The target, S-ribosylhomocysteine lyase from bacteria: MAKVESFELDHNLVKAPYVRRAGVEEQGEARIEKYDLRFLQPNQDALPTGALHTLEHLLAVNLRDYLTGVIDLSPMGCRTGFYLILWGNHTPEEIRDALTTVLEKHVVAATSVPAVSAKECGNYRDHSLFSAQEYARQVLQQGISSDPFLRK

The starting design, a 92-residue minibinder: QKFLSYDEIYDLLKSALSNLDSEYEYEIVNYAEERIYRYFRNDPYLRRNFRLIDTYLEDIETDDDDDTYAYLKVQILYNGKYYHFYIKIKIR

This is the structural model for those sequences.
Amino acid sequence: MAKVESFELDHNLVKAPYVRRAGVEEQGEARIEKYDLRFLQPNQDALPTGALHTLEHLLAVNLRDYLTGVIDLSPMGCRTGFYLILWGNHTPEEIRDALTTVLEKHVVAATSVPAVSAKECGNYRDHSLFSAQEYARQVLQQGISSDPFLRK
Amino acid sequence: QKFLSYDEIYDLLKSALSNLDSEYEYEIVNYAEERIYRYFRNDPYLRRNFRLIDTYLEDIETDDDDDTYAYLKVQILYNGKYYHFYIKIKIR
């Protein structure tokens, strides 16, 4: 079987919510880092599709104000979190702190969803700000760890 | 101890979503989920025993009388088991 990093993580042992460095790629002077932003406990819960989609839009727009080099933010197919890809040198703690701030200041406090027209969005009908905010509050109440195996 | 049947849960969801009024298509799921969540939070049994897993807008149809309907697929987790409901509601 081909080696896929996500398949080597024991999803039953992690304790969501967390930020985890999922990979690093280096070629010459270029460095790209990939982070697992896990909102919900794997195999136990999933974000409703409207909440997932709205969170993607809010996080994609707002994380760029707190983190340099953001390349992409993408939802996981299992709907338990997101992957964040960025240039440069970051730490799980930095990513965790930025994510916490964006959820507090830009998701919970949001009054609208960015990019909800059919032109800007591939499934513009599938959004829920209310549910995105409810899950953001839940994640903030639990606290986001920077270690997938410890709640610190 | 109260156990709700499939039909009782369907009626609950239908009632929660009755008279849902939405001007914009991108707000239908938002308002539907808000109504379902509010209902779950107002009843201690439902808050403890139900989880809304997904609400998906499958279609919007306007009929010859200029009435518009939303077709929703709602997935609930209740007592460890998943339930799927297909709900048609008038939204305009």

The binder's second helix lay against target residues V116, Y124, R125 and H127 through E134. Its first strand reached the target's D45, T49, N123, R125 and D126. Each trial mutated the best design so far, called the parent. All structures and outcomes were computed from models of the interface, not measured.

Trial 1 combined E25Y and I60T. Binder E25 had hydrogen-bonded to target Y124 and formed a salt bridge with target R125, against which binder I60 also rested. Together, the mutations sharply decreased predicted affinity. The model could no longer place the binder reliably, and the loss could not be assigned to either mutation.

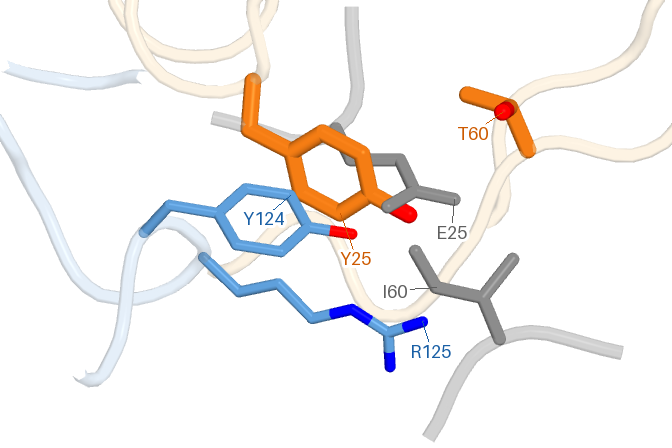
E25Y and I60T beside target Y124 and R125, with old side chains gray, new ones orange and target residues blue. Throughout, dashed lines are the polar contacts of just the one model drawn; the text counts only contacts that most of the models share.

Trial 2 made E25K, reversing the charge of the glutamate paired with target R125. The calculation suggested much poorer binding. No dependable pose emerged, plausibly because a lysine would repel the arginine that the glutamate had attracted.

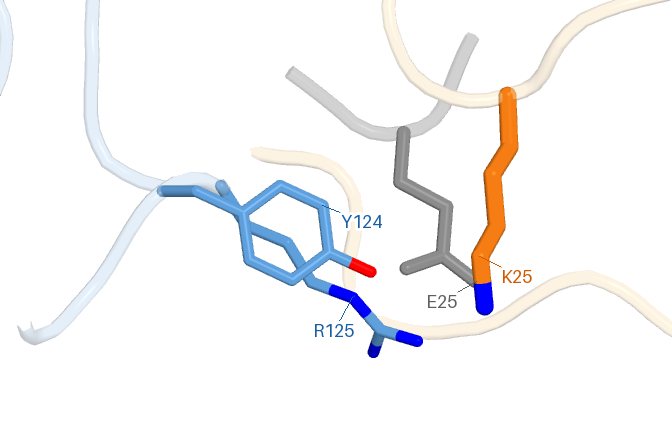
E25K with target Y124 and R125.

Trial 3 made Y26V, where the tyrosine had leaned on target V116 and Y124. This binder was a weaker predicted hit than the parent. Valine kept Y124 but lost V116, probably for lack of reach. Nearby, a hydrogen bond to target S128 passed from binder E33 to N30.

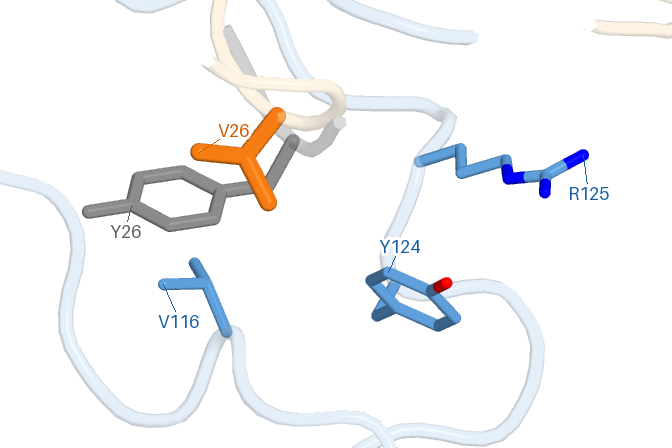
Y26V with target V116, Y124 and R125.

Trial 4 made E33F, replacing a glutamate that hydrogen-bonded to target S128 and S131. The variant was a stronger binder in the model and became the parent. The ring nestled against target P48, F130 and S131, suggesting that this spot rewarded nonpolar surface more than hydrogen bonds. Binder N30 gained a hydrogen bond to target S128, Y37 gained one to target E134, and R38 met target F130, while R41 lost its salt bridge to E134.

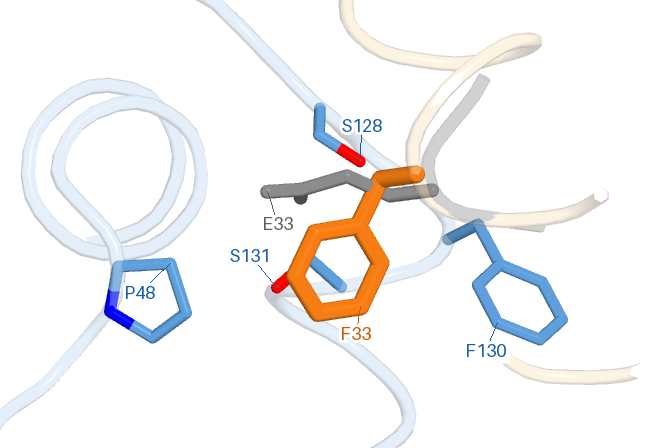
E33F with target P48, S128, F130 and S131.

Trial 5 made E25Y alone, again replacing the acid that engaged target Y124 and R125. Predicted binding deteriorated. The tyrosine still lay against R125, now joined by binder Y26, but the salt bridge and hydrogen bond were gone. Contact alone apparently could not replace the negative charge.

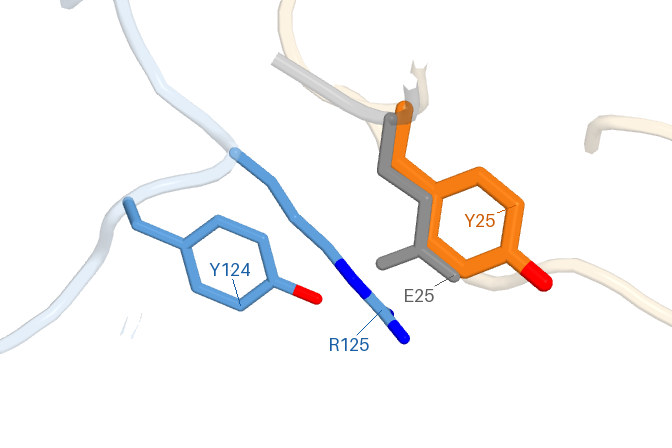
E25Y with target Y124 and R125.

Trial 6 paired Y26F with F33L. Binder Y26 had touched target V116, and F33 had covered target P48, F130 and S131. The pair was predicted to be highly detrimental. With no credible pose to inspect, it remained unclear whether the missing hydroxyl, the missing ring or both were responsible.

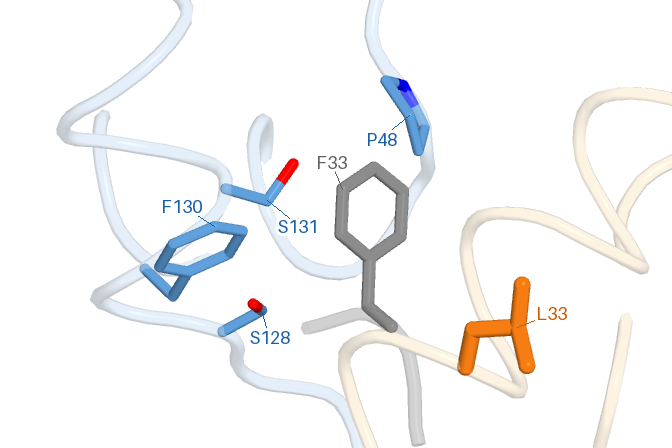
F33L with target P48, S128, F130 and S131.

Trial 7 combined E34D and L57D, at binder residues that had rested on target F130 and R125, respectively. The mutations greatly lowered computed affinity, and the binder's placement became uncertain. Aspartate offers little nonpolar surface, so either contact might have suffered, even with an arginine nearby.

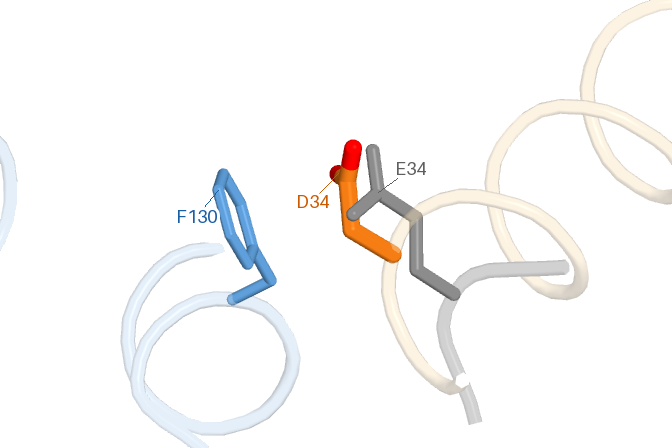
E34D with target F130.

Trial 8 combined N30D and I53K. Binder N30 had hydrogen-bonded to target S128 and the backbone of L129 and F130, while I53 only grazed target P48. The modelling pointed to better binding, and both mutations were carried forward. D30 kept the asparagine's contacts, and K53 formed a salt bridge with target D45. An aspartate is well suited to accepting hydrogen bonds from backbone amides, so either mutation could have supplied the gain.

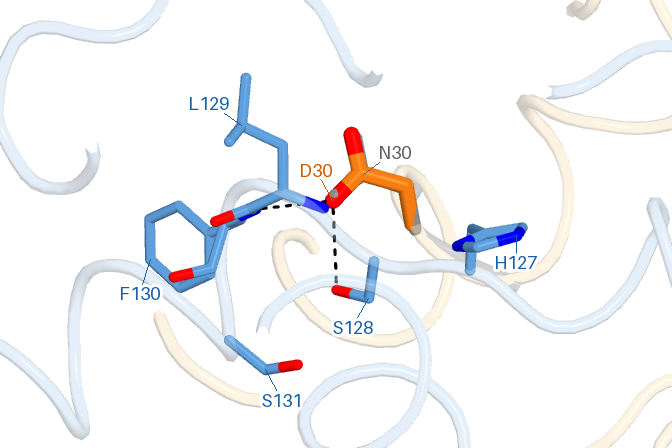
N30D with target H127, S128, L129, F130 and S131.

Trial 9 made D54L. The aspartate had sat against target P48 and T49, hydrogen-bonding to the threonine's side chain and backbone. The result was a far weaker predicted hit. Leucine retained only a contact with T49. Although similar in size, it cannot hydrogen-bond through its side chain, which likely explains the loss.

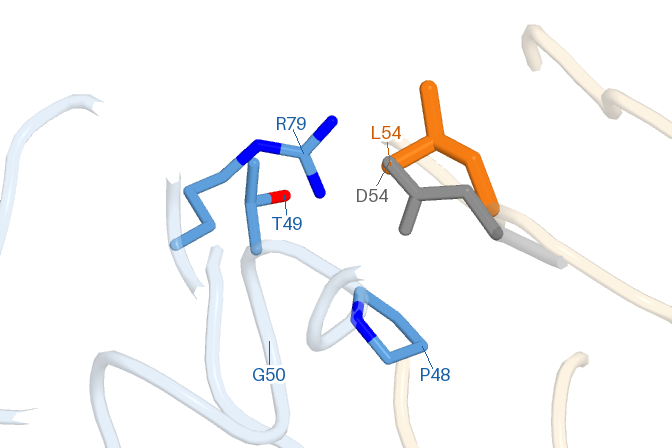
D54L with target P48, T49, G50 and R79.

Trial 10 paired F33S with E34V. Both original residues had touched target F130, and F33 also met target P48 and S131. Set against the parent, the variant was a much weaker binder in the prediction. It had no trustworthy pose. Shortening both side chains may have stripped the cover from F130, though their separate effects were unknown.

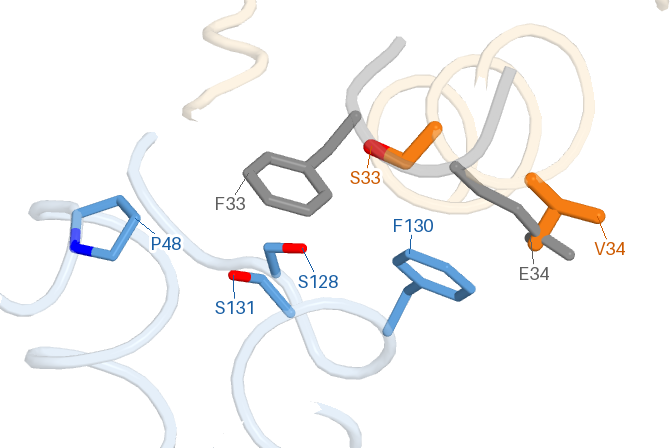
F33S and E34V with target P48, S128, F130 and S131.

Trial 11 combined Y26S and K53Q, replacing the ring against target V116 and the lysine paired with target D45. Computed binding fell steeply. S26 only brushed target Y124 and H127, and Q53 scarcely reached target D45, A46, P48 and R79. The serine's poor reach echoed Y26V, but the lost salt bridge may also have contributed.

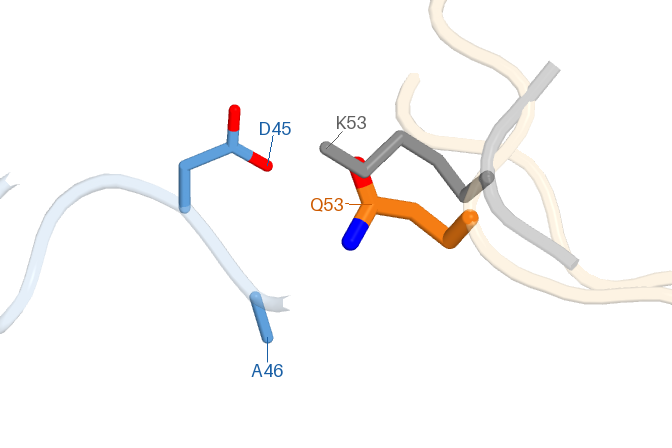
K53Q with target D45 and A46.

Trial 12 combined Y37M and L57W. Binder Y37 had touched target F130 and hydrogen-bonded to E134, while L57 lay on target R125. These mutations were predicted to be very harmful. M37 kept only F130, and binder R38 lost its contact there. W57 kept R125 and added a hydrogen bond to target N123, and binder R41 regained its salt bridge with E134. The new contacts apparently did not offset the loss of the tyrosine or a cost of fitting the bulky tryptophan.

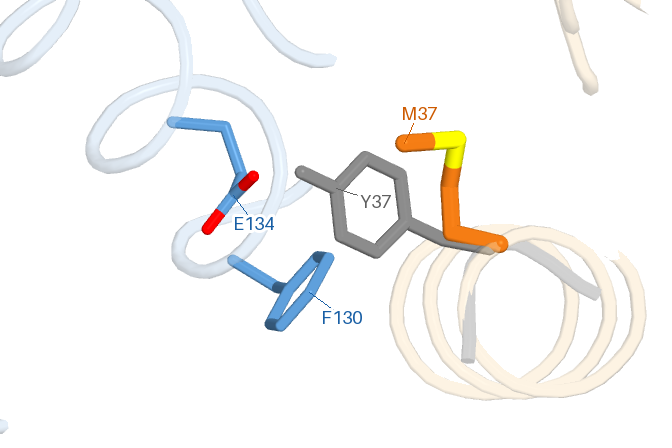
Y37M with target F130 and E134.

Trial 13 made R51E. The arginine had paired with target D45 in the starting design but had no consistent contact in this parent. The mutation left predicted affinity about the same and was not kept. The glutamate also found no lasting partner, which probably explains why reversing the charge mattered so little.

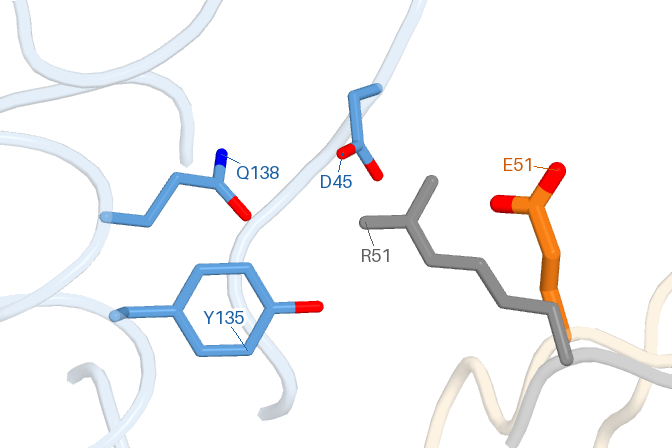
R51E with target D45, Y135 and Q138.

Trial 14 paired E25D with K53R. Binder E25 had engaged target Y124 and R125, and K53 had paired with target D45. The calculation suggested essentially unchanged binding, so the parent stayed. Both salt bridges survived, as might be expected when charges are conserved, although D25 lacked the hydrogen bond to Y124.

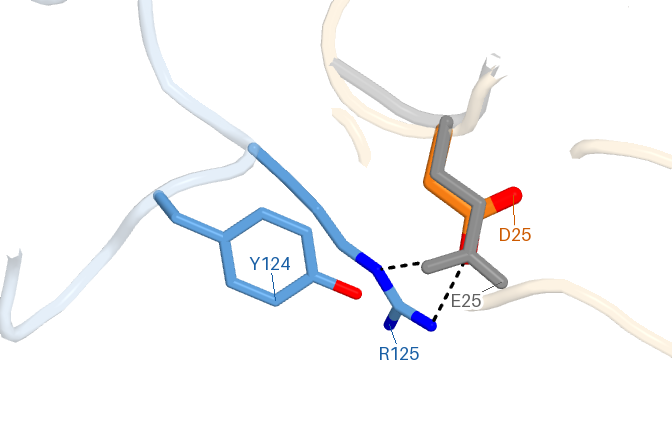
E25D with target Y124 and R125.

Trial 15 made E34R, where the glutamate had lain against target F130. This was a weaker predicted hit than the parent. R34 still touched F130, but binder R38 no longer did. The two arginines, one helical turn apart, may have repelled each other.

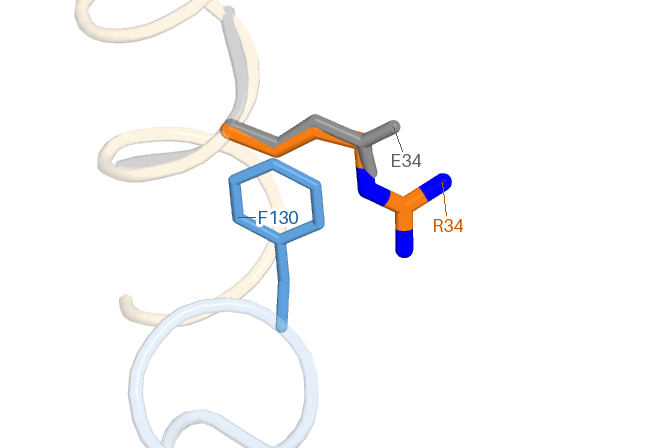
E34R with target F130.

Trial 16 combined E25D and T55V. Binder E25 had bonded to target Y124 and R125, while T55 made only glancing contact with target T49 and D126. The variant was predicted to bind more strongly and became the parent. D25 touched Y124 and kept the salt bridge with R125, and V55 remained at the fringe. The contacts did not explain the gain. Since E25D had been neutral alongside K53R, valine's preference for strands may have helped, but T55V was never tested alone.

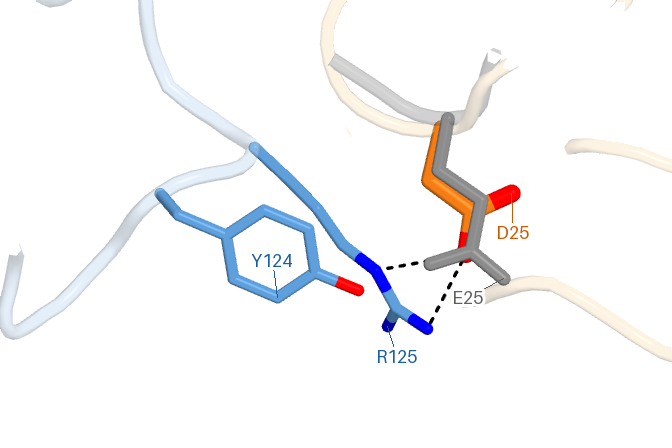
E25D with target Y124 and R125.

Trial 17 made K53W, replacing the lysine paired with target D45. Modelled binding held steady, and the mutation was not kept. The tryptophan rested on target D45 and A46, while binder D54 gained a salt bridge with target R79. These contacts may have compensated for the lysine's lost salt bridge.

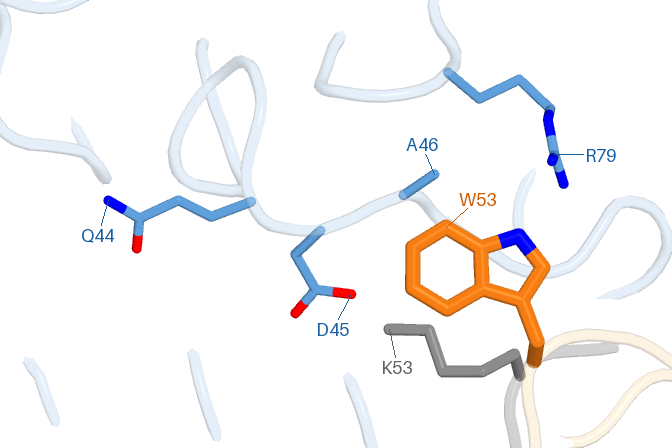
K53W with target Q44, D45, A46 and R79.

The best design came from trial 16 and carried E25D, N30D, E33F, I53K and T55V. It had a confidently modelled interface and was predicted to bind far better than the starting design.

Its sequence: QKFLSYDEIYDLLKSALSNLDSEYDYEIVDYAFERIYRYFRNDPYLRRNFRLKDVYLEDIETDDDDDTYAYLKVQILYNGKYYHFYIKIKIR

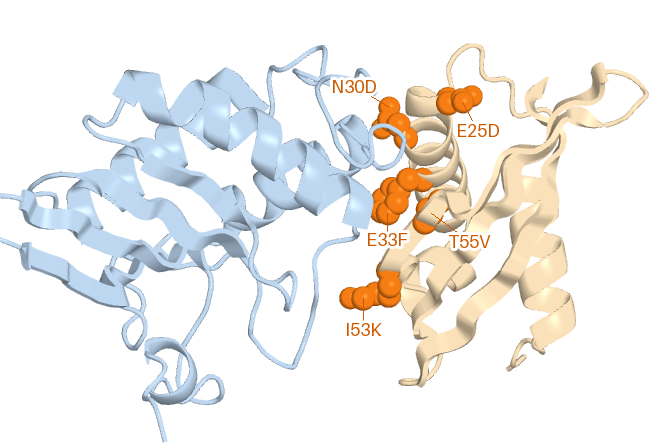
The final complex, with the target pale blue, the binder pale orange and side chains that differ from the start as orange spheres.

The predictions favored a binder that surrounded target F130, with phenylalanine at position 33 also reaching target P48, supported by E34, Y37 and R38. They favored an acid at 25 for target R125, tyrosine at 26 for target V116, and aspartate at 54 to hydrogen-bond with target T49. Aspartate at 30 fitted target S128 and the adjoining backbone, and valine at 55 was acceptable, though neither was isolated. Binder Y56, L57 and I60 completed the interface along target N123, R125 and D126.

Position 53, beside target D45, accepted lysine, arginine or tryptophan. Position 51 tolerated a charge reversal, although R51 paired with D45 again in the final model. The predictions argued against lysine or tyrosine at 25, a small side chain at 26, arginine at 34 and leucine at 54. Replacing F33, Y37, L57 or I60 also looked risky, but that evidence came only from double mutations.